Q: The target is a cupin from Actinomycetes, and the chain shown may be only one domain of it. The binder is a 64-residue minibinder. Here are the two starting sequences.
Target: MGHVFRKGEIGRSPGGTLTFEGGRYGADVSFFLLDAEAGHGPKPHTHPYGEVFGLRSGAARFTVGDATVEAGPGDIVVAEPGEPHGFVSLGPDRLDMACIHAHGHMVTEWLPEQT
Starting binder: SEADLTPEERELYREALAQYKNSDEFRLNGITFRRIDTADNPAKSPEARERMVRRALAYLKNPG

Backbone model:
């Protein structure tokens, strides 16, 4: 049996991010839908699964593994399982991007910082 | 110190630390957070745990 969530039923955080974990509904994906100002974005982290970023508008600078790349509308960025990644919204346009996690439940991991 | 956290952040911070006492991971706002230990940085000091919780709070502010 399918599930329908109507516009507005899943709220957005103050930063403009909608969060959806599909595992509760039999879907093997979760995602963030961003609508974010310049400067928004996570510091480098990993997941035990792959993540796909699809940019619809705006621009972001990504760090994926050892690479740094700027992406814009229509671009797709992929982080492999265990691959460190992060990004920052570059502006001036708001970043409209889907961050698709290849798992029904979101898990975020970090390597320890050296001190 | 919790002094620089908003009331909402402080509640999440305390919740995460309570979970961390008996686990290598914690869950906030439906998201599971954990640290991947390496041979070069195996430390489980209270300071390292507090930093990890703060990284999770920062992630919740600017997720993706």
């Amino acid at each position: 049996m399918g599930h329908v969530f109507r516009k507005g039923e899943i709220g957005r955080s103050p930063g403009g991010t909608l969060t959806f974990e599909g595992g509760r509904y039999g879907a093997d994906v979760s995602f963030f839908l961003l609508d974010a100002e310049a400067g928004h974005g996570p510091k480098p982290h990993t997941h035990p699964y792959g993540e796909v970023f699809g940019l619809r508008s705006g621009a972001a600078r990504f760090t994926v593994g050892d690479a740094t790349v700027e992406a814009g509308p229509g671009d797709i960025v992929v982080a492999e399982p265990g691959e460190p990644h992060g990004f920052v919204s570059l502006g001036p346009d708001r970043l409209d991007m889907a961050c698709i996690h290849a798992h029904g439940h979101m898990v975020t991991e970090w390597l320890p910082e050296q001190t | 110190s919790e002094a620089d956290l908003t009331p909402e952040e402080r509640e999440l911070y305390r919740e995460a630390l309570a979970q961390y006492k008996n686990s290598d991971e914690f869950r906030l706002n439906g998201i599971t957070f954990r640290r991947i230990d390496t041979a070069d940085n195996p430390a489980k000091s209270p300071e390292a745990r507090e930093r990890m919780v703060r990284r999770a709070l920062a992630y919740l502010k600017n997720p993706g």
How does the starting design sit?

A: Its second strand lies along a target strand, with backbone hydrogen bonds from Thr32, Arg34 and Ile36 to the target's Met106, Thr108 and Trp110. Beside them, binder Ile31 packs on target Phe32 and Met106, and Phe33 on Thr108 and Trp110. Helix 2 covers Trp110 with Met52, Arg55, Ala56 and Tyr59, while the C-terminal loop reaches target His40 and Phe32. Charge pairs link Arg27 to Glu21, Arg34 to Glu109, and both Arg51 and Arg55 to Glu113. Structures and verdicts alike are computed, not measured. Each swap is tried on the reference, the best design so far, which changes only when a variant is predicted to be better.

Q: Round 1 is p.Tyr59His. Tyr59, on helix 2, packs on the target's Phe32, Pro42, His45, Thr108 and Trp110. Is this swap something I'd regret ordering, binding-wise?

A: Probably; predicted binding gets worse. The model no longer settles on a confident placement. Histidine is smaller and more polar than tyrosine, so it may fill this largely greasy pocket less well.

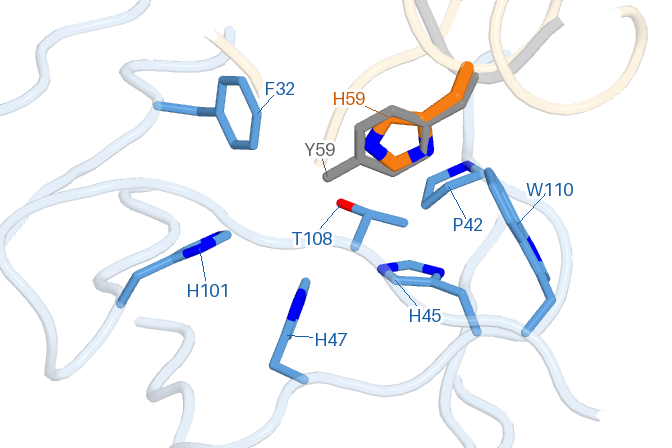
p.Tyr59His, with the old side chain in gray, the new one in orange and target residues, including Phe32, Pro42 and Trp110, in blue. Here and below, any dashes link polar atoms that lie close in one sampled model; some don't hold up in repeat predictions, and the text doesn't count them.

Q: Round 2 combines p.Gly30Ile, p.Thr32Ala and p.Arg34Ile. Gly30 only grazes target Glu21, His105 and Met106. Thr32 hydrogen-bonds to His105 and packs on Val107, and Arg34 packs on Val107 and pairs with Glu109. Does the variant bind less or more avidly than the reference?

A: Far less avidly, by prediction, and with no confident placement. Isoleucine cannot replace arginine's charge opposite Glu109, which may contribute, but the three swaps can't be separated.

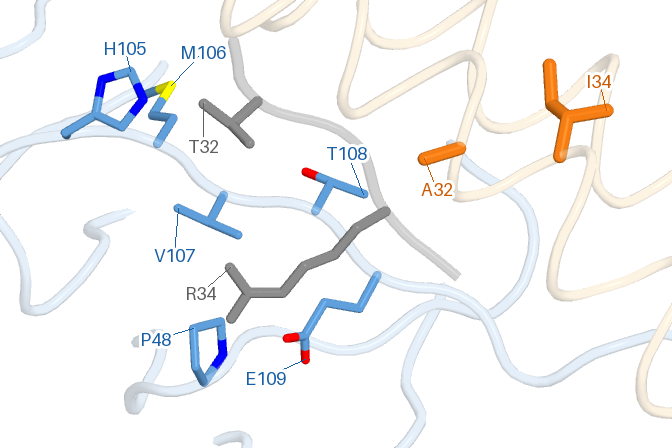
p.Thr32Ala and p.Arg34Ile, laid onto the earlier design's pose, near target His105, Val107 and Glu109.

Q: Round 3 is p.Gly64Tyr, at the binder's last residue. Gly64 lightly brushes target residues including Phe32, Pro42, Phe87 and Cys99. Does the swap leave binding unchanged?

A: No, predicted binding goes down, and the pose is no longer confident. With so many target residues close by, a large ring may simply lack room.

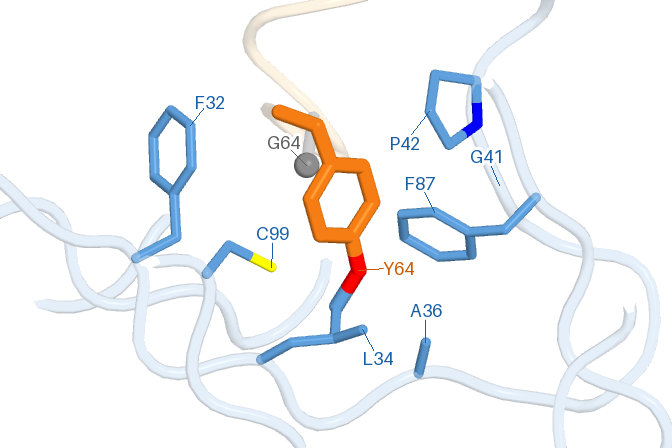
p.Gly64Tyr near target Phe32, Pro42, Phe87 and Cys99.

Q: Round 4 is p.Arg55Asn. Arg55, on helix 2, packs on target Trp110 and forms a salt bridge with Glu113. Is it something I'd regret ordering?

A: No, it is predicted to improve binding, and it becomes the reference. Asn55 still packs on Trp110, and its side chain hydrogen-bonds to the backbone of target Gln114. Binder Arg35, Arg51 and Met52 now reach Thr115, although Arg27 and Arg51 lose their salt bridges. A short polar side chain seems to suit this spot better than a long charged one.

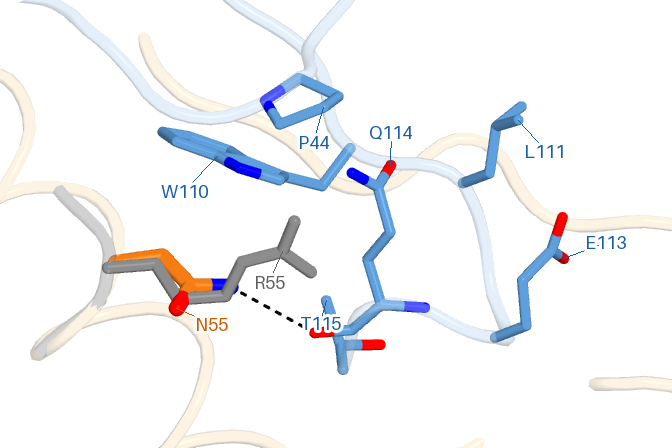
p.Arg55Asn near target Trp110, Glu113, Gln114 and Thr115.

Q: Round 5 joins p.Gly30Pro, p.Ile31Phe and p.Phe33Ile. In the reference, Gly30's backbone hydrogen-bonds to target His105, Ile31 packs on Phe32 and Met106, and Phe33 on Thr108 and Trp110. Less or more avid?

A: Far less avid, as modelled, with no confident pose. The swaps alter side-chain size at two packed positions and put rigid proline at a third; which of them matters can't be told.

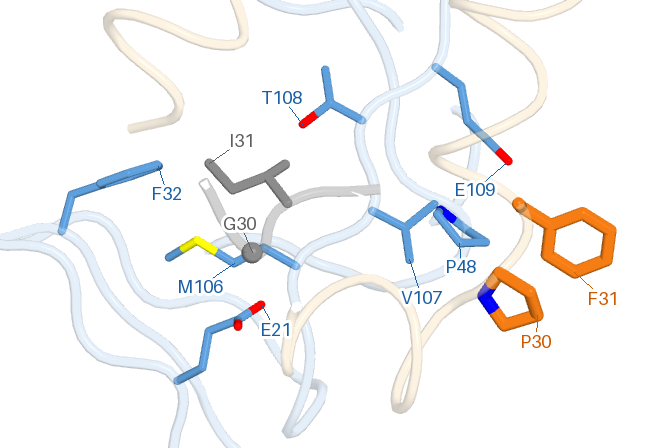
p.Gly30Pro and p.Ile31Phe, laid onto the earlier design's pose, near target Phe32, Met106 and Thr108.

Q: Round 6 is p.Asn62Arg. Asn62, in the C-terminal loop, hydrogen-bonds to target His40 and packs on His40 and Gly41. Does binding stay unchanged?

A: No, it is predicted to go down. Arg62 keeps the packing but loses the hydrogen bond, and Arg35 loses Thr115. Arginine's length and positive charge may suit this small patch poorly.

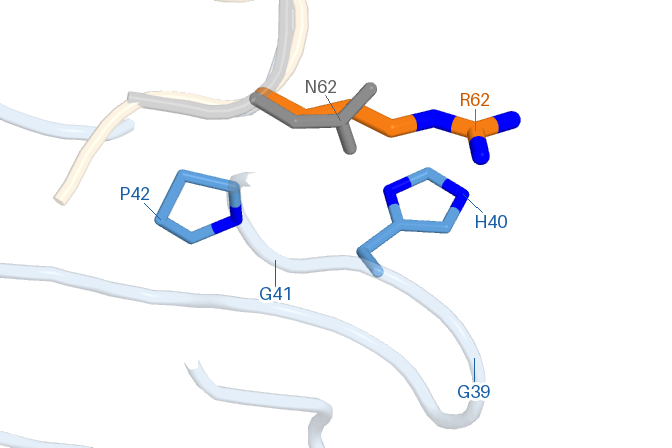
p.Asn62Arg near target His40, Gly41 and Pro42.

Q: Round 7 is p.Pro63Val. Pro63, next along that loop, packs on target Thr17 and Phe32. Would I regret ordering it?

A: Probably; predicted binding gets worse. Val63 packs on Phe32 and Pro42 and gains a backbone hydrogen bond to Thr17, while Asn62 gains one to the backbone of Gly41. Against that, Gly30 loses its bond to His105 and Met52 its contact with Thr115. Losing proline's rigid ring may loosen the loop.

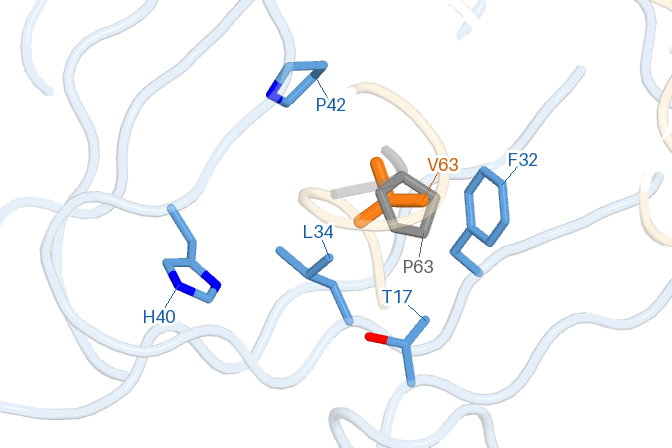
p.Pro63Val near target Thr17, Phe32 and Pro42.

Q: Round 8 is p.Met52Val. Met52, on helix 2, packs on target Trp110 and Thr115. Less or more avid than the reference?

A: More avid, by prediction, so this variant becomes the reference. Val52 touches the same two residues, so the contacts don't explain the gain. A more compact greasy side chain may simply fit better.

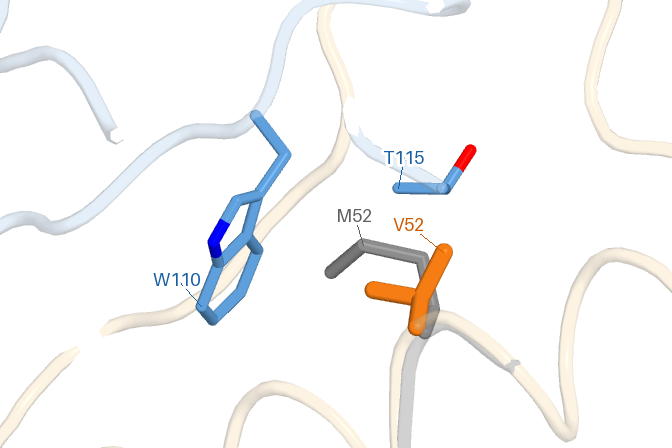
p.Met52Val near target Trp110 and Thr115.

Q: Round 9 is p.Ala56Trp. Ala56, also on helix 2, packs on target Trp110. Does this leave binding unchanged?

A: No, predicted binding drops a long way, and confidence in the pose goes with it. Alanine is tiny and tryptophan is the largest side chain, so crowding against Trp110 is the likely trouble.

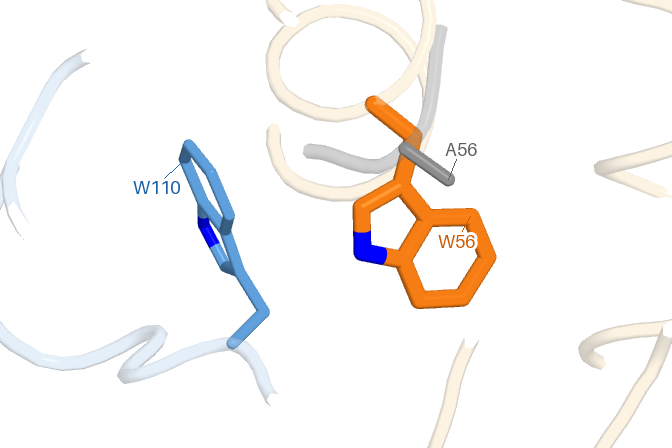
p.Ala56Trp near target Trp110.

Q: Round 10 is p.Ile36Leu. Ile36, just past strand 2, packs on target Glu109 and Leu111 and shares backbone hydrogen bonding with Trp110. Is it one to regret?

A: Very probably; binding is predicted to be far worse. Leu36 keeps the backbone pairing and Glu109 but loses Leu111, and Asn41 loses Pro112. The two side chains are equally large and greasy, so their different branching may matter, though the lost contacts look modest for so large a drop.

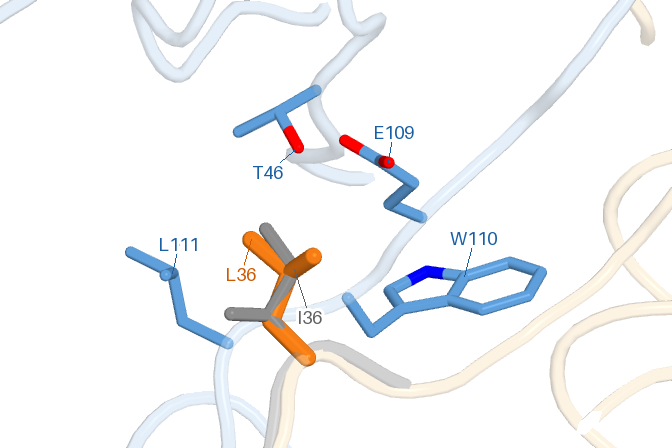
p.Ile36Leu near target Glu109, Trp110 and Leu111.

Q: Round 11 is p.Arg35Leu. Arg35, on strand 2, packs on target Pro112. Does the variant bind less or more avidly?

A: About equally, by prediction, so the reference stays as it is. Leu35 packs on Trp110 instead, and Ile36 now touches Trp110 too. One modest contact appears to be traded for another, with no sign that the arginine's charge was needed.

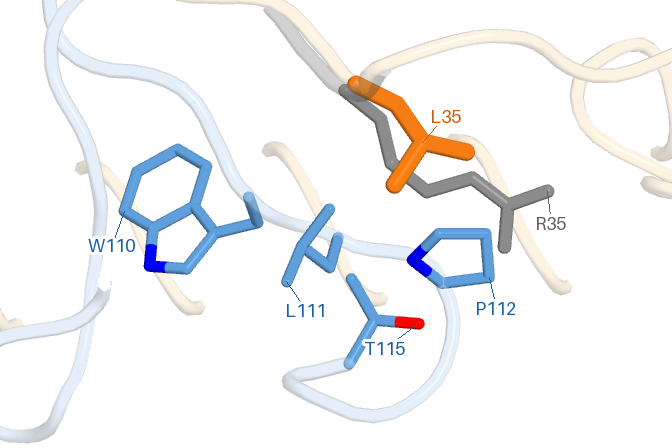
p.Arg35Leu near target Trp110, Leu111 and Pro112.

Q: Round 12 brings p.Ile31Lys, p.Phe33Asp and p.Asn55Ser. Ile31 packs on target Phe32 and Met106, Phe33 on Thr108 and Trp110, and Asn55 on Trp110 while bonding to Gln114's backbone. Is binding unchanged?

A: No, it is predicted to fall far, without a confident pose. Two of the swaps put charges where greasy side chains had packed, a plausible cause, but the share of each swap is unknown.

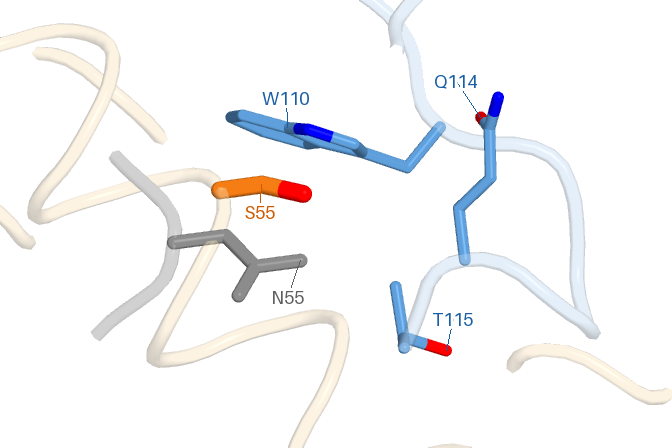
p.Asn55Ser, laid onto the earlier design's pose, near target Trp110, Gln114 and Thr115.

Q: Round 13 is p.Tyr59Leu. Tyr59 now packs on target Phe32, Pro42, His45 and Thr108. Would I regret it?

A: Very probably; predicted binding is far worse, and the pose is lost. Leucine is greasy but has no aromatic ring and is smaller, so it may leave the pocket partly empty.

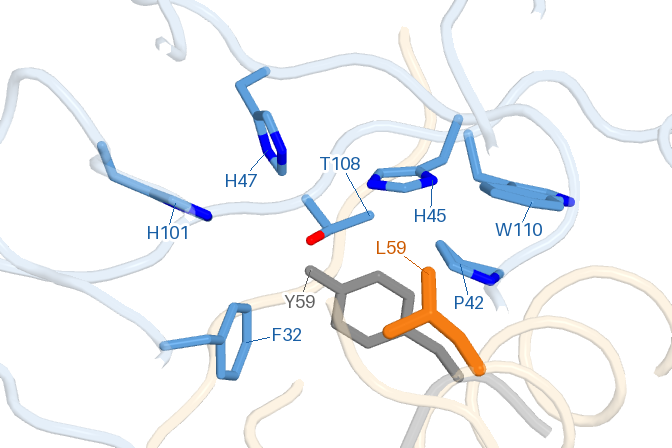
p.Tyr59Leu near target Phe32, Pro42, His45 and Thr108.

Q: Round 14 is p.Ala56Phe, with Ala56 still packed on target Trp110. Less or more avid?

A: Far less avid, as computed, and again without a confident pose. Phenylalanine is smaller than tryptophan but still much bulkier than alanine, which fits the idea that space here is tight.

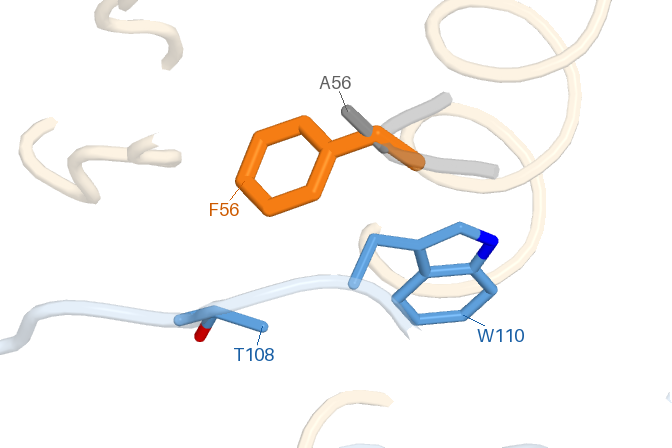
p.Ala56Phe near target Thr108 and Trp110.

Q: Round 15 combines p.Val52Tyr, p.Tyr59Phe and p.Gly64Ser. Val52 packs on target Trp110 and Thr115, Tyr59 on Phe32, Pro42, His45 and Thr108, and Gly64 only skims its neighbors. Does binding hold steady?

A: No, a large drop is predicted, with no confident pose. The bulk of Tyr52 is one suspect, but the loss can't be assigned to any single swap.

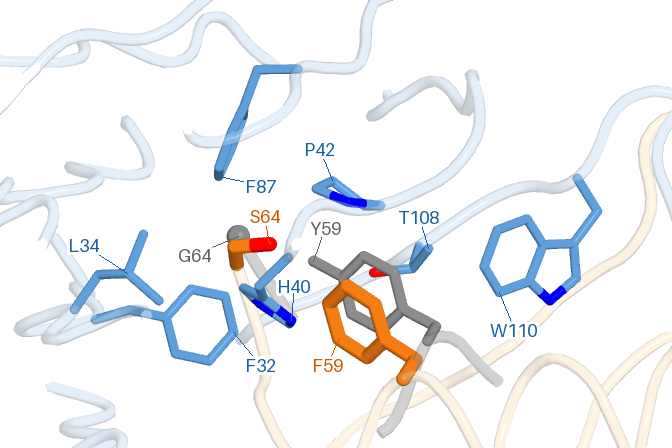
p.Tyr59Phe and p.Gly64Ser near target Phe32, Pro42, Thr108 and Trp110.

Q: Round 16 joins p.Arg27Glu, p.Arg35Leu and p.Asn62His. Arg27, on strand 1, hydrogen-bonds to and packs on target His105. Arg35 packs on Pro112, and Asn62 packs on His40 and Gly41 with a hydrogen bond to His40. Is this one to regret?

A: No, it is predicted to improve binding, and it becomes the reference. Glu27 barely meets His105, Leu35 and Ile36 pack on Trp110, and His62 keeps its packing without the hydrogen bond. Pro63 also loses a backbone bond to His40. The contacts don't explain the gain. Since p.Arg35Leu alone was neutral, it may come from Glu27, His62 or the combination.

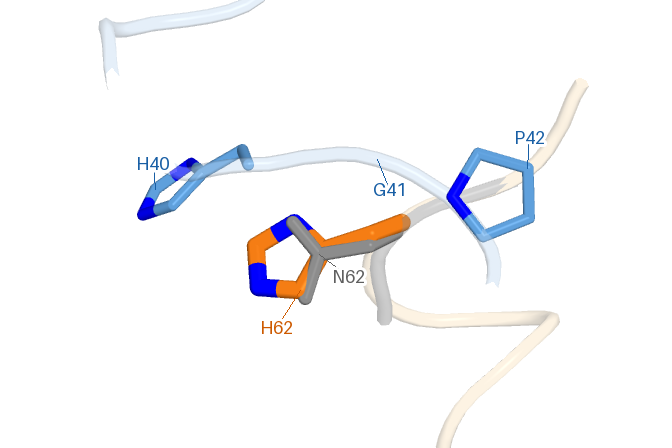
p.Asn62His near target His40, Gly41 and Pro42.

Q: Round 17 is p.Pro63Ala, where Pro63 packs on target Phe32. Less or more avid?

A: Far less avid, by prediction. Ala63 only grazes Thr17, Phe32 and Leu34. Tyr59 gains a hydrogen bond to Thr108, but Phe33 and Ala56 lose Trp110. Alanine is smaller than proline and lacks its rigid ring, which may cost both packing and loop shape.

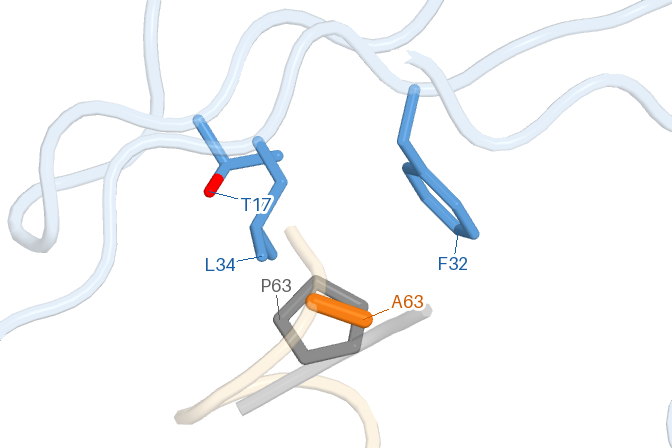
p.Pro63Ala near target Thr17, Phe32 and Leu34.

Q: Which design is best overall?

A: The reference from round 16, predicted to bind far better than the start. It carries p.Arg27Glu, p.Arg35Leu, p.Met52Val, p.Arg55Asn and p.Asn62His.
Final binder: SEADLTPEERELYREALAQYKNSDEFELNGITFRLIDTADNPAKSPEARERVVRNALAYLKHPG

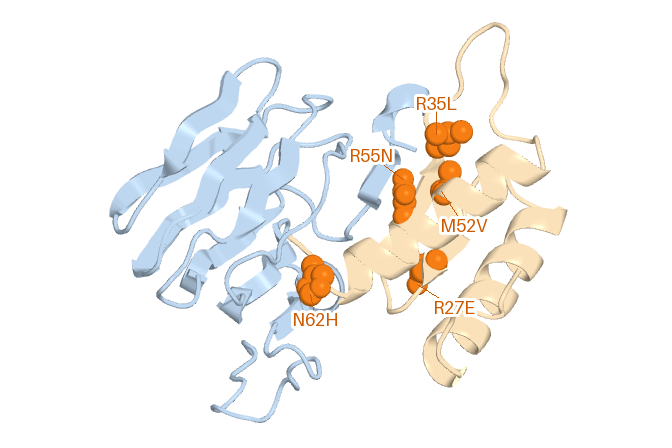
The whole final complex, with the target in pale blue, the binder in pale orange and the side chains that differ from the start as orange spheres.

Q: So what does this target want from a binder?

A: The predictions favor a strand paired with target Met106 to Trp110, and a helix laid snugly over Trp110. On that helix, position 59 wants tyrosine: histidine and leucine both lose out, and phenylalanine was tried only in company. Position 56 wants something as small as alanine, 52 a compact greasy side chain, and 55 a short polar one such as asparagine. Keep isoleucine at 36 and proline at 63. Position 35 tolerates either arginine or leucine.

Other lessons are less certain. Greasy Ile31 and Phe33, Gly30, Thr32, and Arg34 facing Glu109 look worth keeping, but they were changed only in groups. Glu27 and His62 likewise arrived together, though arginine alone at 62 is disfavored. Avoid large aromatics at 56, a tyrosine at 64, and, more tentatively, charges at 31 and 33.